# Nanobody variants against a Streptomyces RelE/ParE family toxin

The target was a type II toxin-antitoxin system RelE/ParE family toxin from Streptomyces.

Target sequence: MSELYQVELEPEVTQWLDGLSDKHFGKVDDASGLLAELGPAMPMPLARPLRDGVWELRLVLGDIDARITYWIAPDRRIVFLTWFRKTQQHEEKQIARAVLARKQCEAEHGPADADFHRSASNGGMP

Starting nanobody, numbered sequentially along the chain: QVQLQESGGGLVQPGGSLRLSCAASGTGFIIKSAGWYRQAPGKERELVASILADGTTVYAESVEGRFTISRDNVKNTLYLQMNSLKPEDTAMYYCRDRFTGSWGQGTQVTVSS

Predicted starting complex, target first:
């Protein structure tokens, strides 16, 4: 097993997480920890590839079928891009939004030289 | 400190079954989110099965339908029931607690005819 991937959050995901109950945040944190360990090896059904390098992390939070979209950036980083509640069989608008977010993230940070750490709460994702 | 001890490995014929156990100890420590991993000679260690704190389970594609991960919170023990074993399942098997990052020392499983 290699070193852990470092999980980073775009503001949309940070804001969403800030609104979660402790119980629901704990579920996200737990799944994120497994993702940080496995990176691209994260198995179905928890992780699903979408397109253009974007993946989704799948969670059930009470009655909410939640999705967090992410991409695996250079230097063992995983960036959480967007989130959405799955309400339709096909969520093309949400996938397109995530792809755009990935492109913006990559353009702002560069593929290799972002000094990303962080972050808002030093507790981050445990 | 957390200590994890695997047991239950051994030599078994193809088609056979084994149940691995991972007993956890340590002040105040209870297994919640944990997994089983394996490493065959010359290969990288890989996930076999994981159980999250909420009970969600995931499995490597190569073992799905044959292996079952479970957790007994009273005995503070993680289990891996391995059925329909194949020679490809031969490996050293390790348990890992995800919150502490601790690994056990491993138990050997050998499947040969």
């Amino acid at each position: 097993m290699s070193e852990l991937y470092q999980v980073e959050l775009e503001p949309e995901v940070t804001q969403w997480l800030d609104g979660l109950s402790d119980k629901h945040f704990g579920k996200v944190d737990d799944a994120s920890g497994l993702l940080a360990e496995l990176g691209p090896a994260m198995p179905m059904p928890l992780a699903r590839p979408l397109r253009d390098g974007v993946w989704e992390l799948r969670l059930v939070l009470g009655d909410i079928d939640a999705r967090i979209t992410y991409w695996i950036a250079p230097d063992r980083r995983i960036v959480f891009l967007t989130w959405f509640r799955k309400t339709q069989q096909h969520e093309e608008k949400q996938i397109a939004r995530a792809v755009l977010a990935r492109k913006q993230c990559e353009a702002e940070h560069g593929p290799a030289d972002a000094d990303f750490h962080r972050s808002a709460s030093n507790g981050g994702m445990p | 400190q957390v200590q994890l001890q695997e047991s239950g490995g051994g030599l078994v014929q193809p088609g056979g079954s084994l149940r691995l156990s991972c007993a956890a100890s340590g002040t105040g420590f209870i297994i919640k989110s944990a997994g089983w991993y394996r490493q065959a000679p010359g290969k990288e260690r890989e996930l076999v099965a994981s159980i999250l704190a909420d009970g969600t389970t995931v499995y490597a594609e190569s073992v799905e339908g044959r292996f079952t991960i479970s957790r007994d919170n009273v005995k503070n023990t993680l289990y891996l029931q391995m059925n329909s074993l194949k020679p490809e399942d031969t490996a050293m098997y390790y348990c890992r607690d995800r919150f502490t990052g601790s690994w056990g020392q491993g138990t050997q499983v050998t499947v040969s005819s």

All structures and binding effects described here came from computational prediction rather than measurement.

## The edge of CDR2 and the contact with target Glu37

The first mutant carried Y59A, at a CDR2 position where the binder's Tyr59 only grazed Pro43 and Met44 in a target loop. Think of Y59A as a neutral change for predicted binding. Ala59 still brushed target Pro43, and the aromatic ring had apparently contributed little. The starting design remained the best so far.

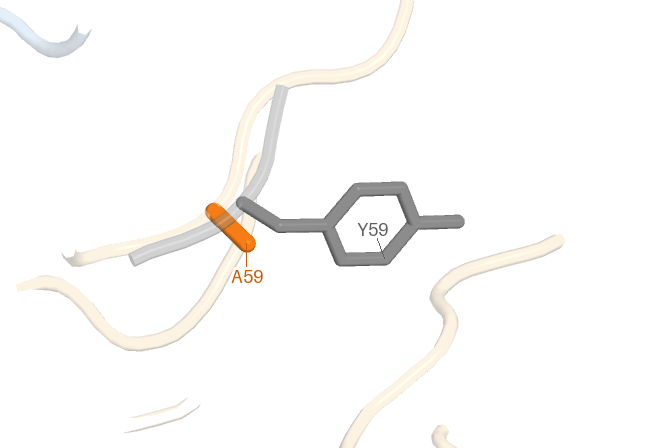
Close-up of Y59A, with the old side chain gray and the new one orange; target residues, blue in these views, are too distant to be drawn here. In every panel, a dashed line is a polar contact in that particular model; the text follows the consensus of the predictions, so the two can differ.

The next mutant combined G28D in CDR1 with R96K in CDR3. Gly28 had no steady contact with the target, while Arg96 formed a salt bridge with Glu37 on a target helix. Carrying both changes, the binder was predicted to bind better than the starting design. Lys96 kept the salt bridge and Asp28 made no lasting contact, so the contacts did not explain the gain, and neither change could be credited alone. Both were carried forward in the new best design so far.

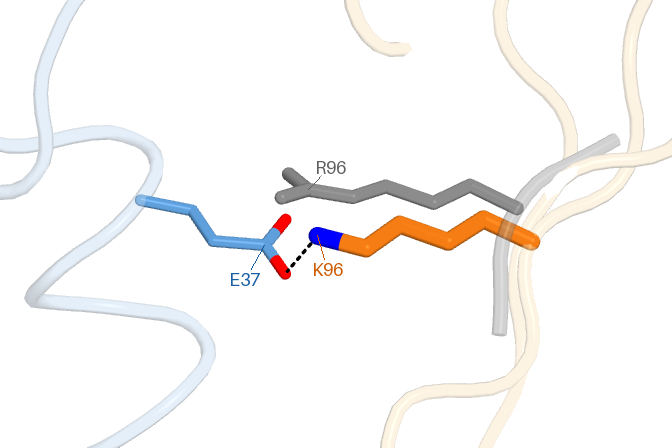
Close-up of R96K with target Glu37.

Y59S placed a small polar side chain where the binder's Tyr59 skimmed target Pro43 and Met44. Checked in silico, it looked like a wash and was not kept. Ser59 touched the same residues just as lightly. Elsewhere, the binder's Arg98 gained a salt bridge with target Glu37 and stopped packing against Gly33. As with alanine, the result suggested that the interface depended little on the tyrosine ring.

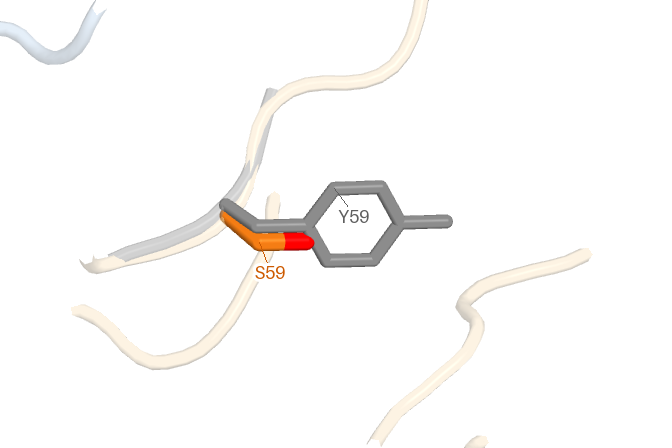
Close-up of Y59S, with no target residue near enough to be drawn.

## CDR1 and CDR2 along the target helix

L52G removed the side chain of Leu52, a CDR2 residue that rested against Asp30 and Ala31 of the target helix. When introduced into this binder, it severely impaired predicted binding and was discarded. The mutant could not be placed on the target with confidence. Leucine probably supplied a nonpolar surface that fitted the helix, and glycine may also have made the binder's loop too flexible.

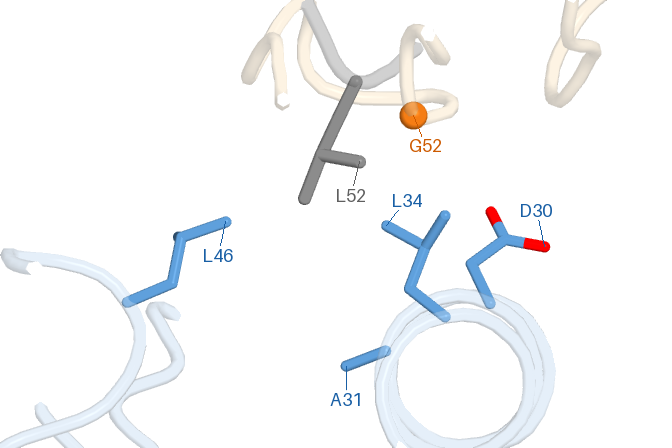
Close-up of L52G with target Asp30, Ala31, Leu34 and Leu46.

D54E lengthened an acidic CDR2 side chain by one methylene group, at a site where Asp54 packed against target Lys27. In the D54E variant, predicted recognition of the target was poorer than in the best design so far, so aspartate stayed. Glu54 still lay against Lys27, and the contacts offered no clear explanation. One possibility was that the shorter, less mobile side chain suited the local shape of the loop.

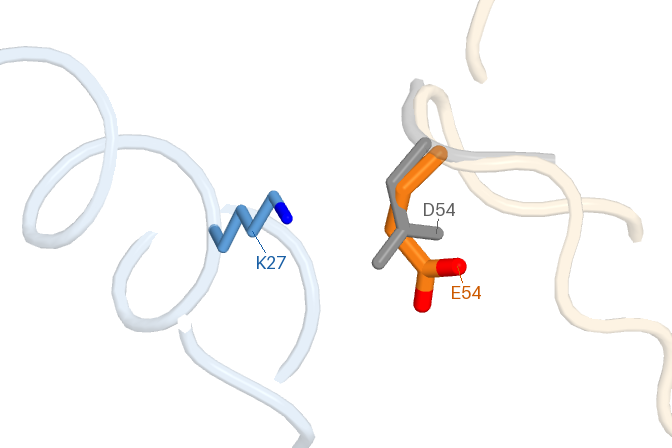
Close-up of D54E with target Lys27.

S33D and S50R together replaced two serines with charged residues. Ser33 in CDR1 had hydrogen-bonded to target Asp30, and Ser50 in CDR2 had packed against target Leu34. The binder with this pair was expected to bind far less avidly than the best design so far, and it was set aside.

Arg50 kept the Leu34 contact and reached Glu37 to form a salt bridge, but Asp33 put a negative charge beside the target's negative Asp30. The pose shifted. The binder's Arg98 picked up a salt bridge with Asp29, while Leu52 lost its packing on Asp30, the Ala53 backbone lost its hydrogen bond to Asp30, and Lys96 lost its salt bridge with Glu37. Charge repulsion was a plausible cause, although Arg50 might also have displaced Lys96.

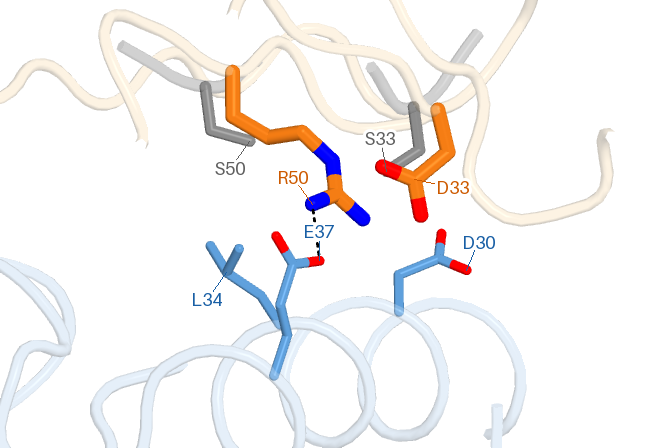
Close-up of S50R and S33D with target Asp30, Leu34 and Glu37.

## Arg98 in CDR3 and the contacts of CDR2

Y59Q and R98Y were tested together. The binder's Tyr59 had only its glancing contact with the target loop. Arg98 in CDR3, however, formed a salt bridge with target Asp30, hydrogen-bonded to that residue's backbone, and packed against Asp30, Gly33 and Leu34. Think of this pair as a large downgrade to predicted binding. No reliable pose emerged, and neither change was kept. Since position 59 had tolerated other residues, the likelier cause was the loss of arginine's positive charge beside an acidic helix, though the pairing left this unproven.

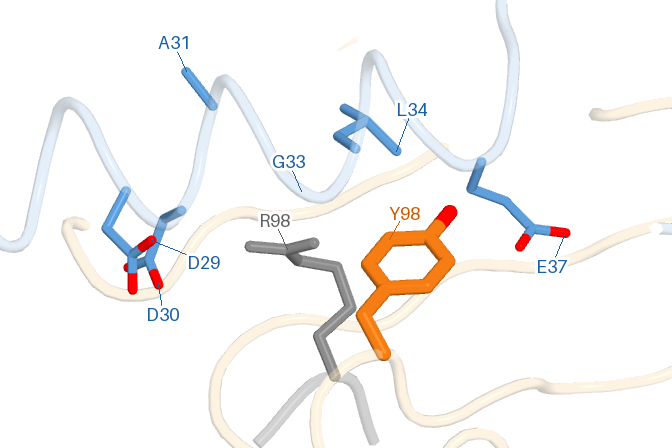
Close-up of R98Y with target Asp29, Asp30, Ala31, Gly33, Leu34 and Glu37.

L52V and R98H shortened two binder side chains that met at target Asp30: Leu52, which also touched Ala31, and Arg98, which supplied the salt bridge. Carrying these changes, the binder was predicted to bind far worse than the best design so far, and both were dropped. Its position on the target was uncertain. Valine has less reach than leucine, and histidine is mostly uncharged at neutral pH, so either could have loosened the hold on the helix.

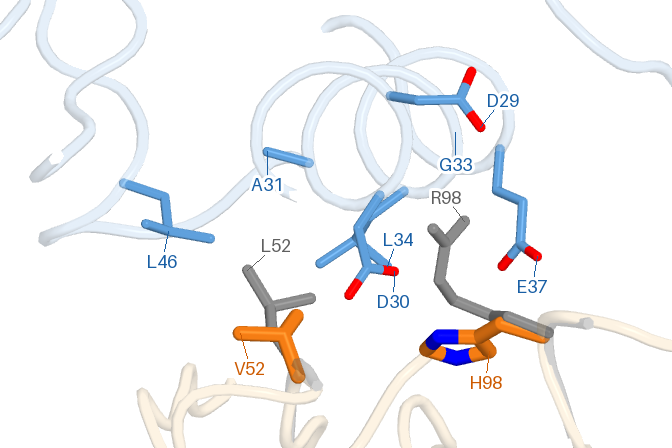
Close-up of R98H and L52V, laid onto the earlier design's pose, with target residues including Asp30, Ala31, Gly33 and Leu34.

V58D and Y59P altered neighboring CDR2 residues. Val58 packed against Pro43 and Leu46 of the target loop, next to the lightly engaged Tyr59. Checked in silico, the pair looked like a major downgrade and went no further. No dependable model of the complex was obtained. Aspartate would have brought a charge to a nonpolar patch, and proline could have distorted the binder's strand, but their effects could not be separated.

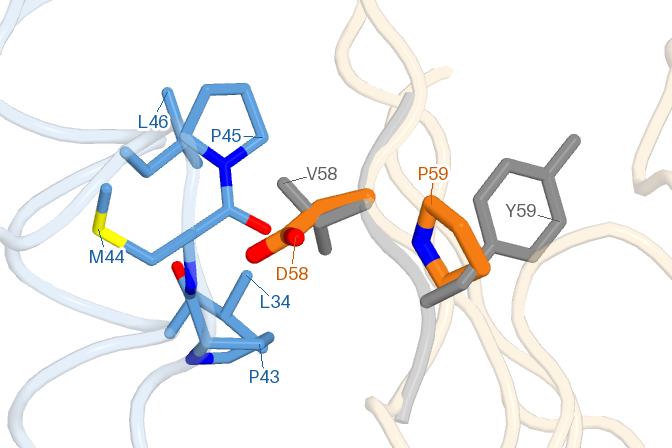
Close-up of V58D and Y59P, laid onto the earlier design's pose, with target Leu34, Pro43, Met44, Pro45 and Leu46.

V58M kept the binder's position 58 nonpolar but lengthened the side chain that sat on target Pro43 and Leu46. When introduced, it greatly impaired predicted binding, so valine was retained. Met58 preserved both contacts and also reached target Leu34, while the binder's Arg98 gained a salt bridge with Glu37. These added contacts did not account for the loss. The site may have preferred a compact side chain, and valine's branched shape also suits a beta strand.

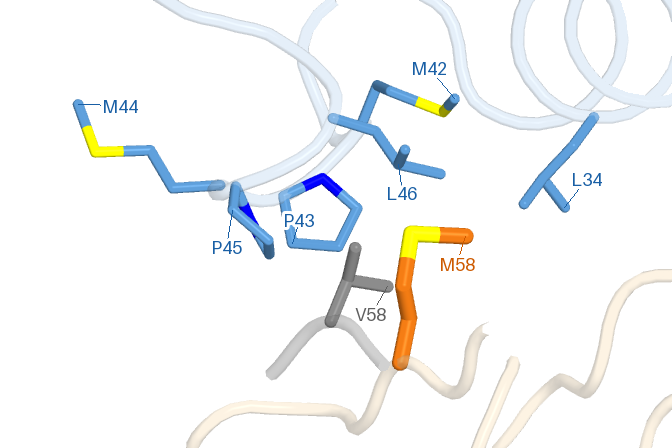
Close-up of V58M with target Leu34 and the stretch from Met42 to Leu46.

## Side chains facing target Lys27, Asp30 and Glu37

K32N and K96R changed both of these binder lysines at once. Lys32 in CDR1 had no steady target contact, and Lys96 formed the salt bridge with target Glu37. In this variant, predicted recognition was poorer than in the best design so far, and both lysines stayed. Asn32 made no stable contact and Arg96 kept the bridge, while the binder's Arg98 no longer packed against target Gly33. This fitted a preference for lysine at position 96, but K32N could also have been responsible.

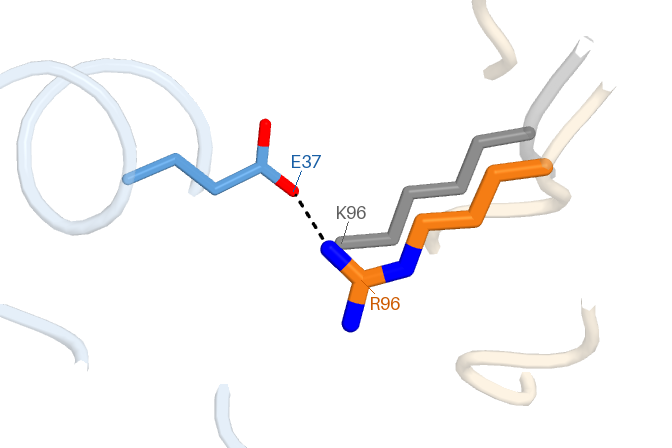
Close-up of K96R with target Glu37.

D54E was next paired with R98K, preserving the charge of both the binder's Asp54, beside target Lys27, and its Arg98, beside target Asp30. The binder with these changes was expected to bind far less avidly than the best design so far, and it was not kept. It had no trustworthy pose. D54E alone had cost less, which suggested that R98K added to the damage. Lysine lacks arginine's flat guanidinium group, which can share hydrogen bonds between a carboxylate and a nearby backbone.

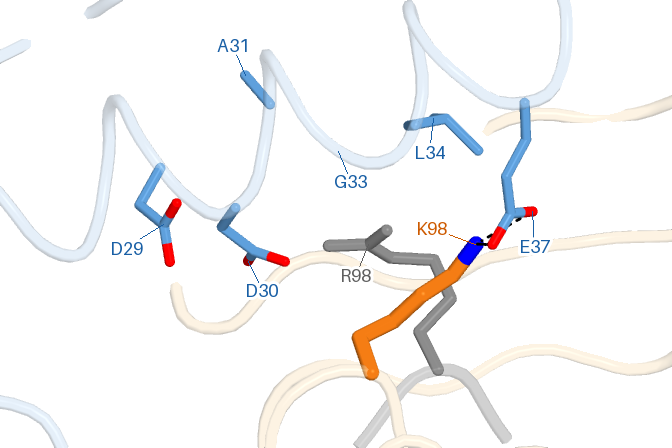
Close-up of R98K with target Asp29, Asp30, Ala31, Gly33, Leu34 and Glu37.

Another mutant joined S50G to D54E. The binder's Ser50 had lain against target Leu34, and its Asp54 against Lys27. Think of this combination as a downgrade to predicted binding; it was not carried forward. Gly50 lost steady contact with the target, while Glu54 stayed on Lys27. Because D54E alone had given a similar decline, the result said little about the value of the serine.

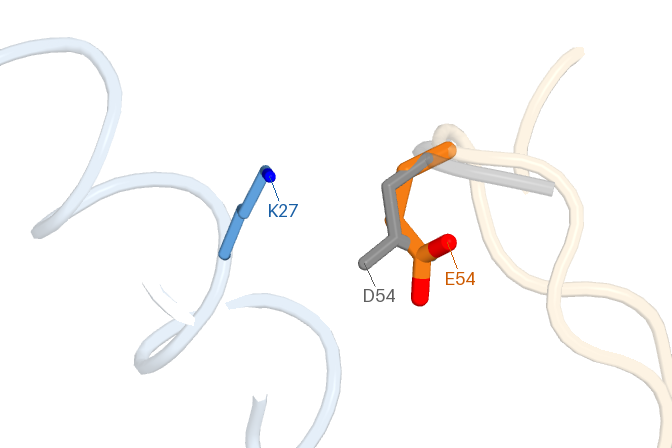
Close-up of D54E with target Lys27.

Y59M was combined with R98K, replacing the binder's peripheral Tyr59 and, again, the arginine that gripped target Asp30. Carrying this pair, the binder was predicted to bind far worse than the best design so far, which stayed unchanged. Once more, no convincing pose was found. Tyrosine, histidine and lysine at position 98 had all given this result. Each came with a second change, but the pattern pointed to a need for arginine itself.

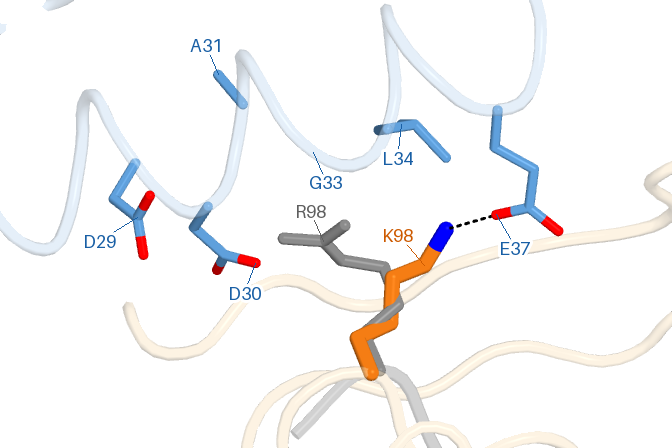
Close-up of R98K with target residues including Asp30, Gly33 and Leu34.

## Around target Leu34 and Leu46

V58I and K96H altered the binder's Val58, which rested on target Pro43 and Leu46, and its Lys96, the salt-bridge partner of Glu37. Checked in silico, the pair looked like a downgrade and was left behind. Ile58 kept valine's contacts and added Leu34, His96 formed a hydrogen bond to Glu37 in place of the salt bridge, and the binder's Arg98 began packing against Glu37. Losing the charge pair may have mattered, as may the extra bulk at position 58.

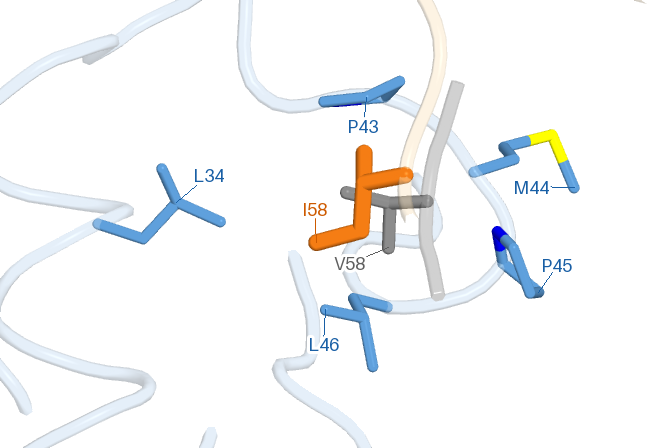
Close-up of V58I with target Leu34, Pro43, Met44, Pro45 and Leu46.

D54Y and T56A both fell in CDR2, where Asp54 packed against target Lys27 and Thr56 just reached target Leu46. When introduced together, they sharply impaired predicted binding and were rejected. Tyr54 still met Lys27, Ala56 had no steady contact, and the binder's Arg98 lost its packing against Gly33. Removing a negative charge near the lysine could have hurt, although the earlier glutamate showed that charge alone was not enough there. The smaller side chain at position 56 may also have contributed.

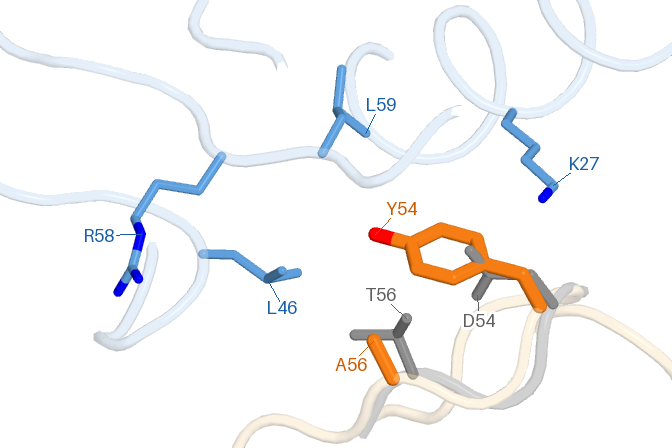
Close-up of D54Y and T56A with target Lys27, Leu46, Arg58 and Leu59.

S50W put a large aromatic side chain where the binder's small Ser50 touched target Leu34. In the S50W variant, predicted recognition was improved over the best design so far, and the change was carried forward. Trp50 packed against Leu34, probably covering more of its nonpolar surface. The binder's Arg98 left Leu34 and engaged target Asp29 through packing, a salt bridge and a hydrogen bond to its backbone. The gain could have come from either effect. Unlike the arginine tried earlier alongside S33D, tryptophan added bulk without charge.

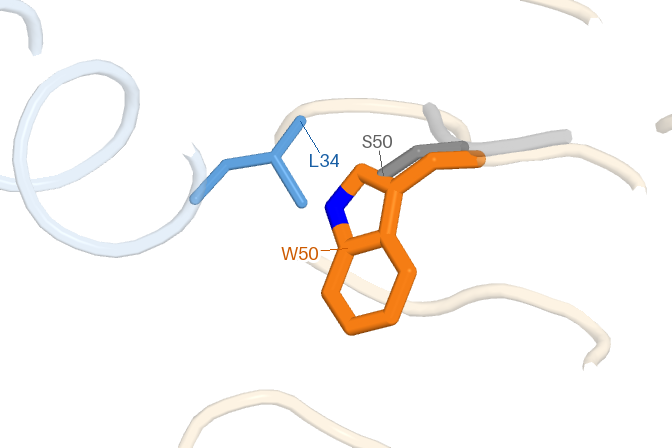
Close-up of S50W with target Leu34.

T56V in CDR2 and G101N in CDR3 were then made on the Trp50 design, in which neither Thr56 nor Gly101 touched the target steadily. The binder with both changes was expected to bind more avidly than the best design so far, and both were kept. Val56 lightly touched target Leu46, Asn101 made no lasting contact, and the binder's Lys96 now packed against Glu37. Swapping threonine's hydroxyl for a methyl group may have suited the neighboring leucine, but the contact was faint and neither change was tested alone.

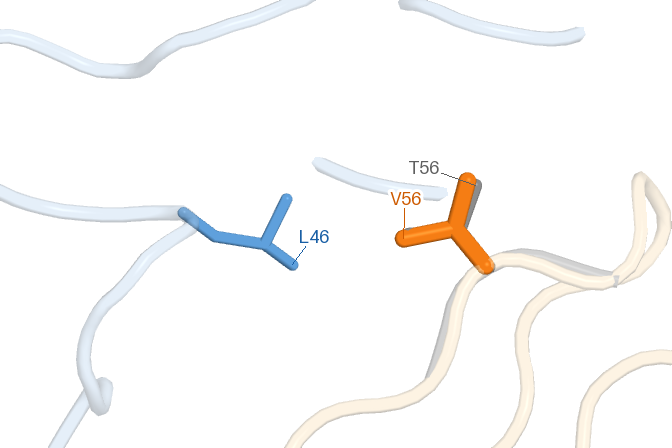
Close-up of T56V with target Leu46, the old binder laid onto the new pose.

## What the predictions favored

The best design overall carried G28D, S50W, T56V, R96K and G101N. It was predicted to bind far better than the starting nanobody, with a confidently modelled interface.

Final sequence: QVQLQESGGGLVQPGGSLRLSCAASGTDFIIKSAGWYRQAPGKERELVAWILADGVTVYAESVEGRFTISRDNVKNTLYLQMNSLKPEDTAMYYCKDRFTNSWGQGTQVTVSS

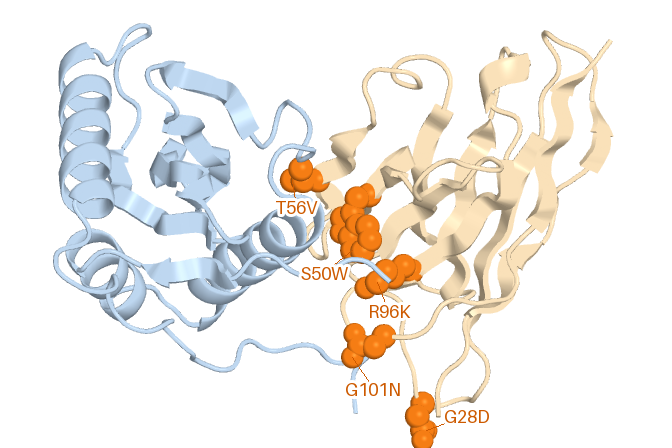
The whole final complex, with the target pale blue, the binder pale orange and the side chains that differ from the start as orange spheres.

On the acidic face of the target helix, the predictions favored positive charges and hydrogen-bond donors. The binder's Arg98 formed salt bridges with Asp29 and Asp30, while its Ser33 and the backbone of Ala53 hydrogen-bonded to Asp30. Target Glu37 took a salt bridge from Lys96 and a hydrogen bond from the binder's framework Tyr37.

Elsewhere, the models favored nonpolar side chains matched in size to each site: binder Trp50 on target Leu34, Leu52 against the helix at Asp30, and compact Val58 on Pro43 and Leu46. Framework Tyr37 and Leu47 covered target Leu38, and Leu47 also reached Pro43. Aspartate was the preferred residue at binder position 54, near target Lys27, whereas position 59 accepted alanine or serine without predicted benefit.

The predictions argued against stripping the side chain from binder position 52, lengthening Asp54 or putting methionine at position 58. Less directly, since these changes came in pairs, they also argued against replacing Arg98, even with lysine, removing the positive charge at position 96, or placing an acidic residue next to target Asp30.